The site in question on the diguanylate cyclase DgcN from Anaerotignum propionicum poses a mixed chemical problem. Its mostly helical surface sets oily side chains among acids, amides and a lysine, so a nanobody has to cover the greasy parts without stranding polar groups away from water.

The target sequence: MNRNGFQVDLEREYADVSGLGVLYFDLNNLKETNDKYGHAAGDALLRRIADVLRLICAQLKHAKCYRVGGDEFVLLLTQSTREALKYCAEMFGDCMDNHNQNETLPCSVAVGQAYSEGPCNPEMLVSQADHAMYRCKQMMKDL

The starting nanobody: QVQLQESGGGLVQAGGSLRLSCAASGNTGILLAMGWYRQAPGKEREFVAAIRFNGKTEYADSVKGRFTISRDNAKNTVYLQMNSLKPEDTAVYYCASFPGSYWGQGTQVTVSS

Structures and outcomes here are computed rather than measured, with each change in binding reflecting how a structure predictor rates that mutant's interface. Numbering runs sequentially along each chain and follows no antibody scheme.

Q: The binder's Pro99, in CDR3, rests against target Leu60, Tyr87 and Cys88. What does P99R do?

A: It comes out ahead of the start in the prediction and becomes the current lead. Arg99 touches only target Tyr87, while the neighbouring binder Phe98 gains target Ile56, Gln59 and Leu60. Binder Gly100 and Ser101 lose backbone hydrogen bonds. Removing the rigid proline may let the loop resettle.

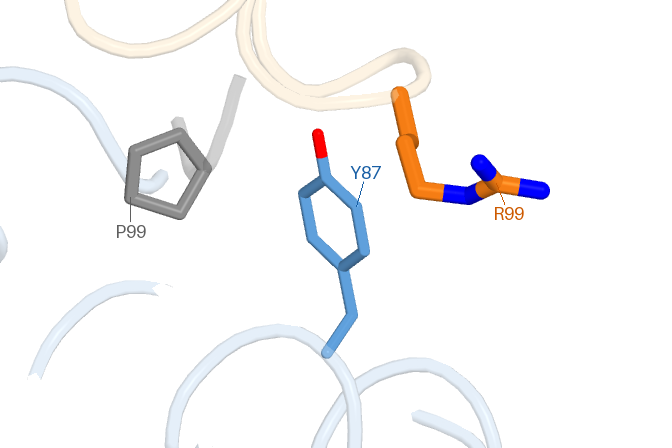
P99R beside target Tyr87, with the old binder laid onto the new pose, the old side chain gray, the new one orange and target residues blue. Dashes in these pictures mark polar contacts in a single prediction; the description keeps to bonds found in a majority of the models.

Q: In CDR1, Ala33 touches target Tyr87. How does A33S fare?

A: This mutant falls far behind the current lead in the prediction, and no reliable pose emerges. The added hydroxyl may be costly to bury against an aromatic ring.

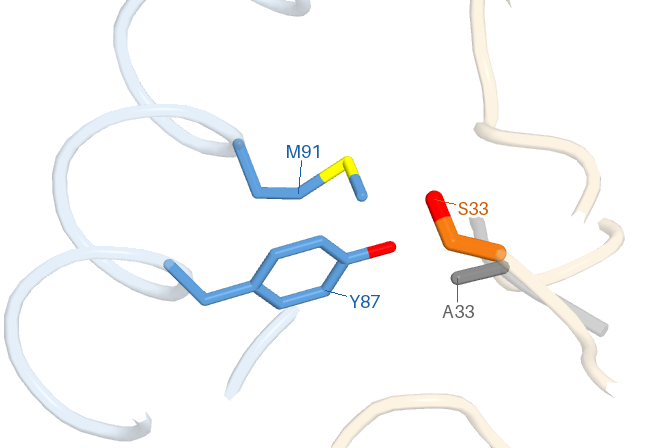
A33S laid onto the earlier pose, with target Tyr87 and Met91.

Q: Phe53 in CDR2 covers target Met91, Asp94, Cys95 and Asn98. What about F53K?

A: The prediction puts it far behind, without a convincing complex. Lysine could in principle pair with target Asp94, but this patch seems to prefer a hydrophobic cover.

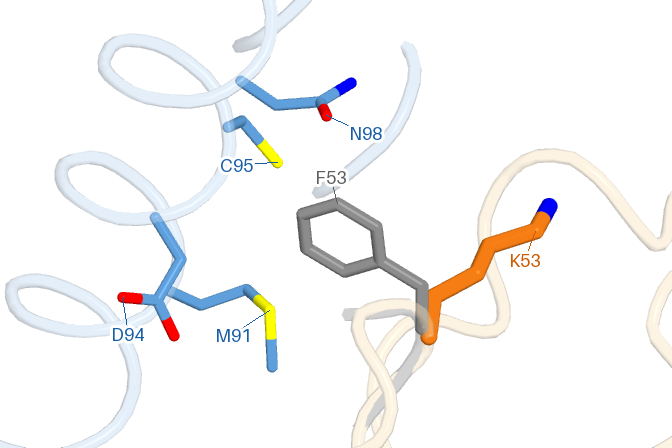
F53K laid onto the earlier pose, with target Met91, Asp94, Cys95 and Asn98.

Q: Leu32 in CDR1 sits among target Leu55, Ile56, Gln59, Met91 and Cys95, its backbone hydrogen-bonded to Gln59. What follows from L32I?

A: It comes out ahead in the prediction, joining P99R in the current lead. Ile32 keeps the hydrogen bond and all the packing except that against Gln59. Binder Val2 gains a backbone hydrogen bond with target Ala58 and touches Gln59. Target Met91 trades binder Phe53 for Ala33, and binder Lys56 loses its salt bridge to target Asp94. Branching closer to the backbone plausibly reseats the nanobody.

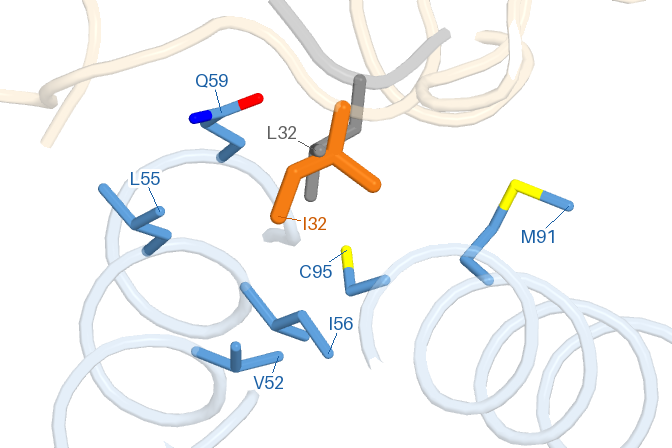
L32I among target Leu55, Ile56, Gln59, Met91 and Cys95.

Q: Next door in CDR1, Leu31 only grazes target Gln59. Does L31N matter?

A: It lands behind in the prediction. Asn31 makes the same faint contact, but binder Asn54 lets go of target Asp94, and binder Ser97 loses its packing against target Gln59. The effect is probably indirect.

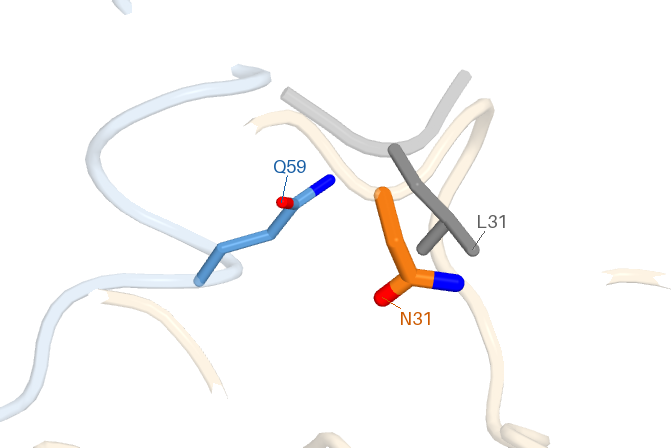
L31N beside target Gln59.

Q: The binder's Ile32 nestles against target Leu55, Ile56, Met91 and Cys95. What happens with I32R?

A: Far behind is the predicted result, with no trustworthy pose. A long, charged side chain is likely a poor match for this oily cluster.

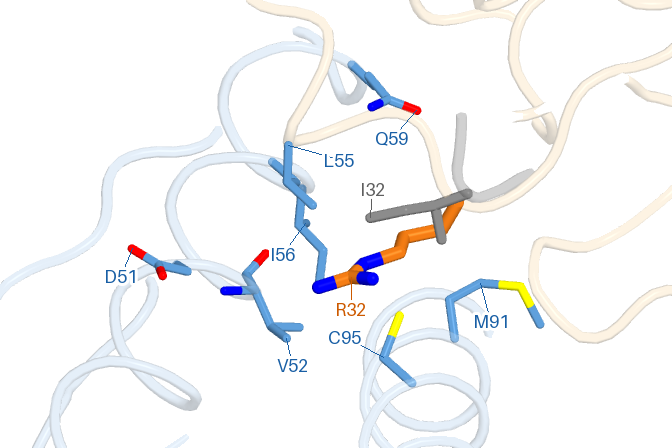
I32R laid onto the earlier pose, with target residues including Leu55, Ile56, Met91 and Cys95.

Q: Back in CDR3, Arg99 leans on target Tyr87. How does R99V compare?

A: It comes out far behind in the prediction. Val99 touches target Ala84 as well as Tyr87, and binder Phe98 adds target Cys88. However, binder Val2 loses its bond to target Ala58, and binder Ala33 and Asn54 lose packing. The local gains seem to cost fit elsewhere.

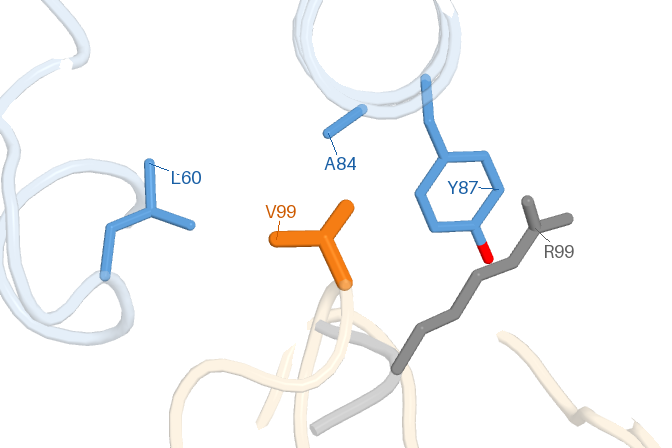
R99V with target Leu60, Ala84 and Tyr87.

Q: Arg52 in CDR2 forms salt bridges with target Glu90 and Asp94 and lies against Met91. What does R52D do?

A: The mutant drops far behind in the prediction and cannot be placed with confidence. Reversing the charge presumably turns attraction to the target's acids into repulsion.

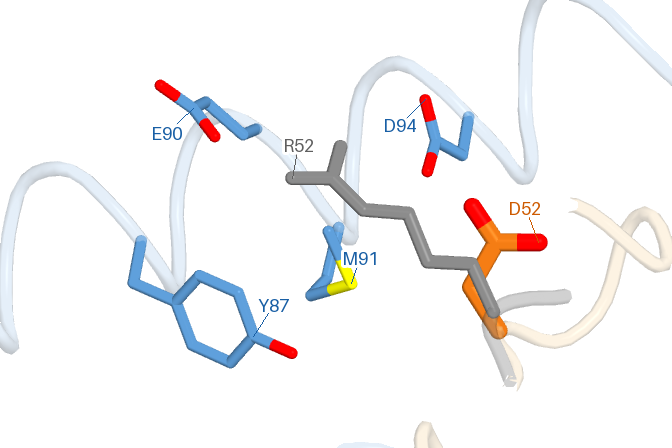
R52D laid onto the earlier pose, with target Tyr87, Glu90, Met91 and Asp94.

Q: What if R99G removes the binder side chain resting on target Tyr87?

A: That leaves the design far behind in the prediction. Gly99 merely brushes target Leu60 and Tyr87. Binder Lys56 regains its salt bridge, but binder Val2 loses its backbone bond, and Ala33 parts from target Tyr87 and Met91. Glycine may leave the loop too loose and poorly supported.

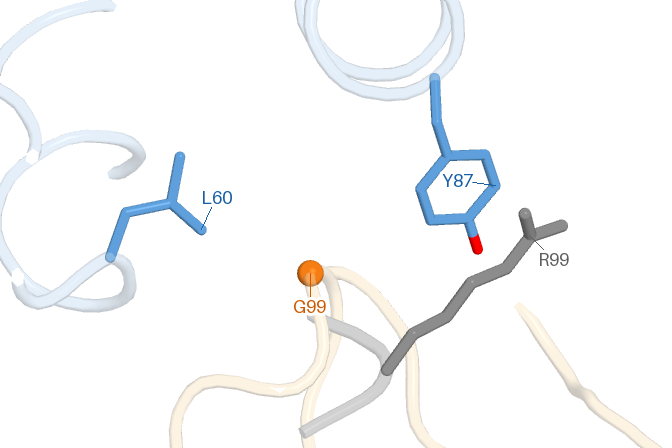
R99G with target Leu60 and Tyr87.

Q: Ser101 in CDR3 touches target Leu60 and Lys61 and hydrogen-bonds to the lysine's backbone. Where does S101E land?

A: It comes out behind in the prediction. Glu101 keeps Leu60 and hydrogen-bonds with Lys61, but forms no salt bridge. Binder Leu31 gains packing against target Gln59, while binder Val2 loses its contacts and Ala33 leaves target Met91. Accommodating the acid may shift the binder.

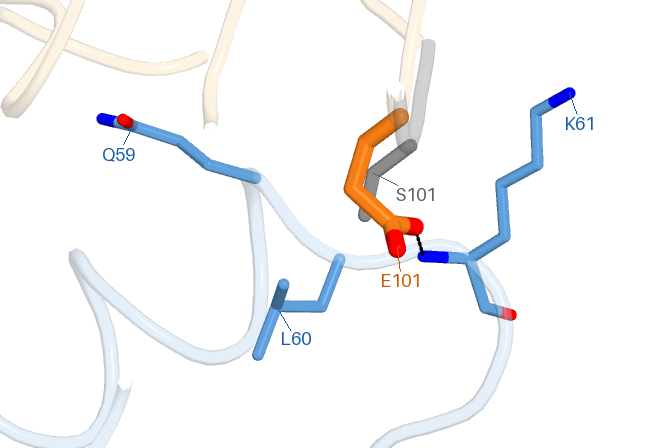
S101E with target Gln59, Leu60 and Lys61.

Q: And I32S, at the binder position facing target Leu55, Ile56, Met91 and Cys95?

A: The prediction places it far behind and finds no dependable pose. Serine is probably too small and polar for these neighbours.

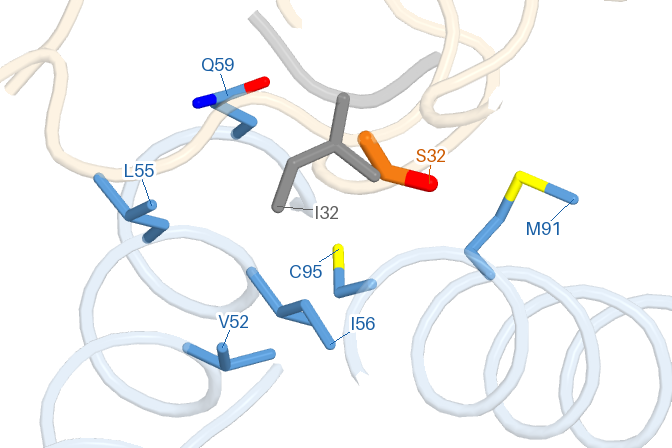
I32S laid onto the earlier pose, with target residues including Leu55, Ile56, Met91 and Cys95.

Q: Tyr102 in CDR3 lies along target Gln59 and Lys61. What comes of Y102N?

A: It finishes far behind in the prediction, its placement uncertain. Asparagine likely cannot replace the broad surface that a ring offers these long side chains.

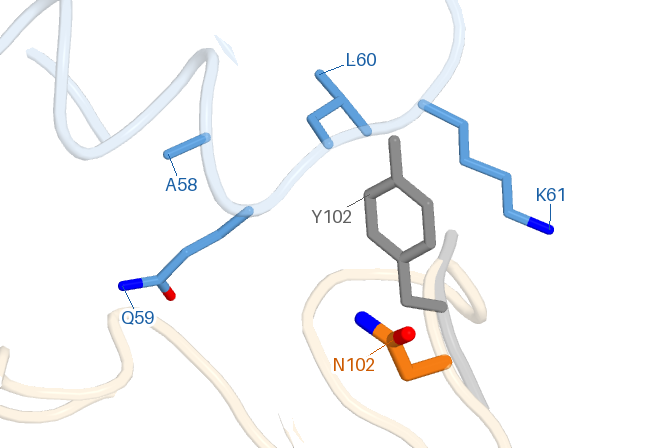
Y102N with target Ala58, Gln59, Leu60 and Lys61.

Q: How about Y102P, replacing the same ring against target Gln59 and Lys61?

A: This too comes out far behind in the prediction, with no settled pose. Losing the aromatic surface may be the shared cause, and proline also constrains the backbone.

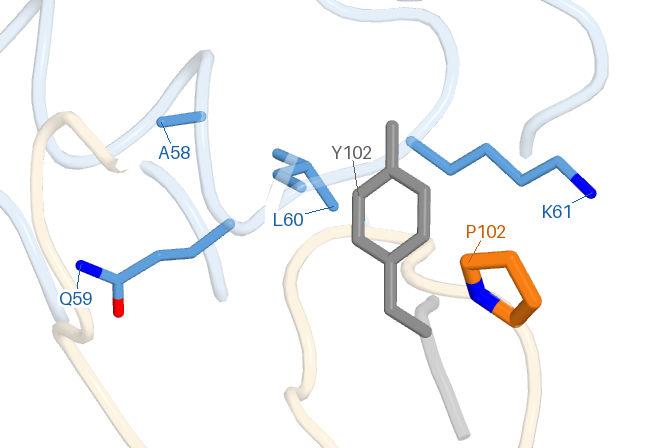
Y102P laid onto the earlier pose, with target Ala58, Gln59, Leu60 and Lys61.

Q: What does S101D do to the binder serine that meets target Leu60 and Lys61?

A: The mutant trails far behind in the prediction. Asp101 keeps Leu60 and the bond to the Lys61 backbone, but no longer packs against that lysine. Binder Val2, Ala33 and Asn54 also lose contacts. Acids seem to disturb the seating here, though the contacts do not clearly explain why aspartate costs more.

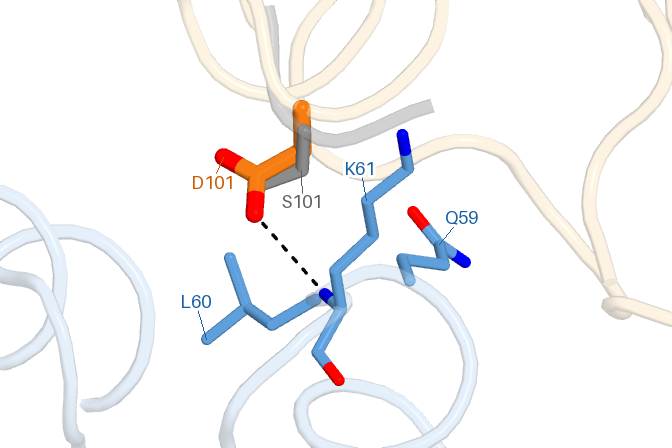
S101D with target Gln59, Leu60 and Lys61.

Q: In the current lead, Phe53 touches target Cys95 and Asn98. What is the effect of F53I?

A: It comes out ahead in the prediction and is carried forward with L32I+P99R. Ile53 keeps both contacts and adds target Asp94, which binder Asn54 releases. A compact hydrophobic side chain may fit this helix more snugly.

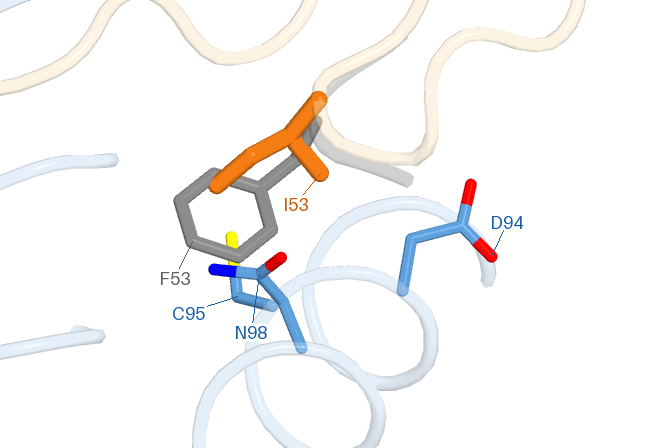
F53I with target Asp94, Cys95 and Asn98.

Q: Binder Ile32 now contacts target Leu55, Ile56, Gln59, Met91 and Cys95. How does I32A do?

A: It ends up far behind in the prediction, lacking a credible pose. Alanine is nonpolar, which suggests that the position needs bulk as well.

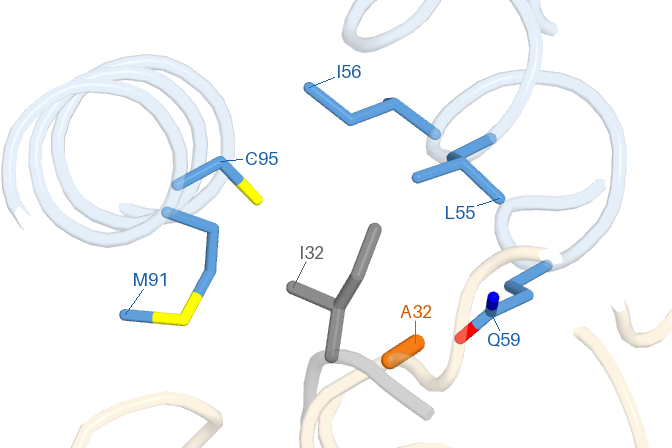
I32A laid onto the earlier pose, with target Leu55, Ile56, Gln59, Met91 and Cys95.

Q: Gly29 in CDR1 just skims target Leu55 and Gln59. What does G29A change?

A: One methyl group sends the design far behind in the prediction, with no clear docking. The faint contacts do not explain this, but the loop may need a backbone shape that favors glycine.

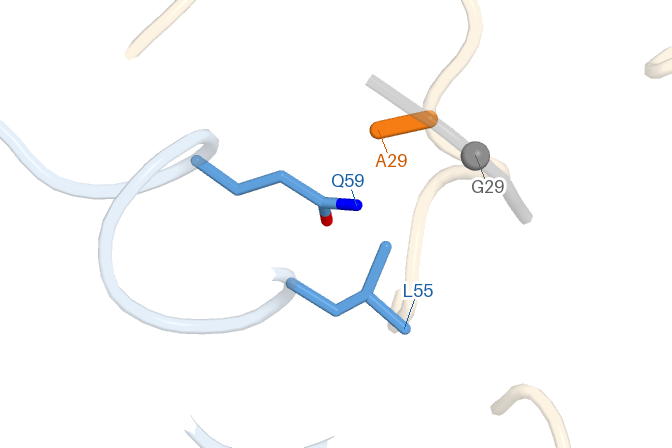
G29A laid onto the earlier pose, with target Leu55 and Gln59.

Q: Phe98 in CDR3 is surrounded by target Ile56, Gln59, Leu60, Tyr87 and Met91. What about F98Y?

A: It comes out far behind in the prediction. Tyr98 loses that packing and makes only a backbone hydrogen bond to target Tyr87. Binder Asn54 regains target Asp94, but binder Val2, Thr28 and Ala33 lose contacts. The pocket probably has no room or partner for a hydroxyl.

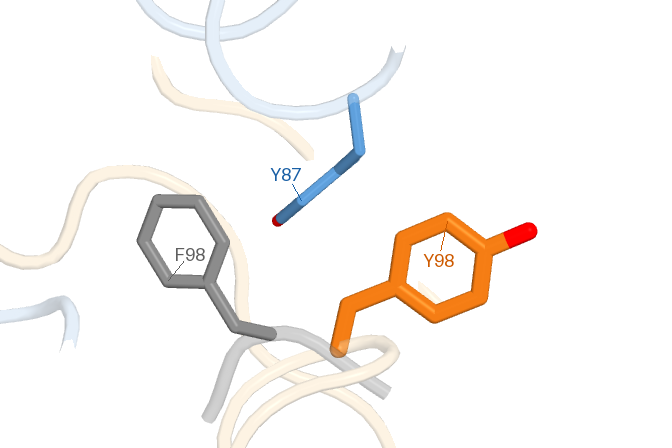
F98Y beside target Tyr87, with the old binder laid onto the new pose.

The best design overall is L32I+F53I+P99R, which comes out far ahead of the start in the prediction and has a confidently modelled interface.

Its sequence: QVQLQESGGGLVQAGGSLRLSCAASGNTGILIAMGWYRQAPGKEREFVAAIRINGKTEYADSVKGRFTISRDNAKNTVYLQMNSLKPEDTAVYYCASFRGSYWGQGTQVTVSS

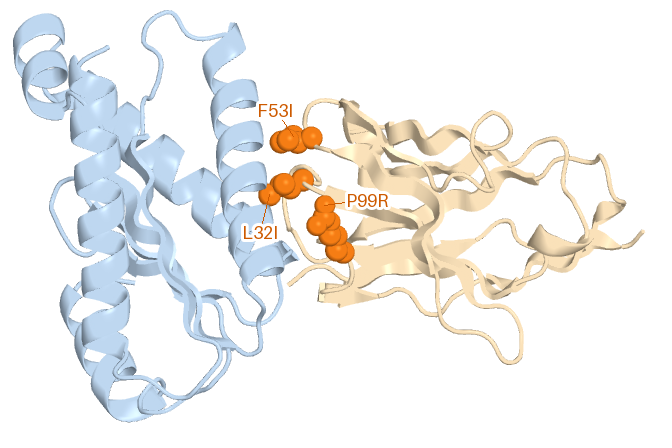
The final complex, with the target pale blue, the binder pale orange and the side chains of L32I+F53I+P99R as orange spheres.

For this target, the predictions favor a closely fitted hydrophobic core. The binder's Ile32 meets target Leu55, Ile56, Met91 and Cys95, while its Phe98 and small Ala33 cover target Tyr87 and Met91. Around that core, they favor binder Arg52 opposite target Glu90 and Asp94, a compact hydrophobe at binder position 53, and Arg99 against target Tyr87. Binder Ser101 and the aromatic Tyr102 line the target's Leu60 and Lys61, and the CDR1 backbone hydrogen-bonds to target Gln59.

On the binder, the predictions argue against adding hydroxyls at 33 or 98, shrinking or charging 32, putting lysine at 53 or acids at 52 or 101, shortening 99, removing the ring at 102, and enlarging Gly29.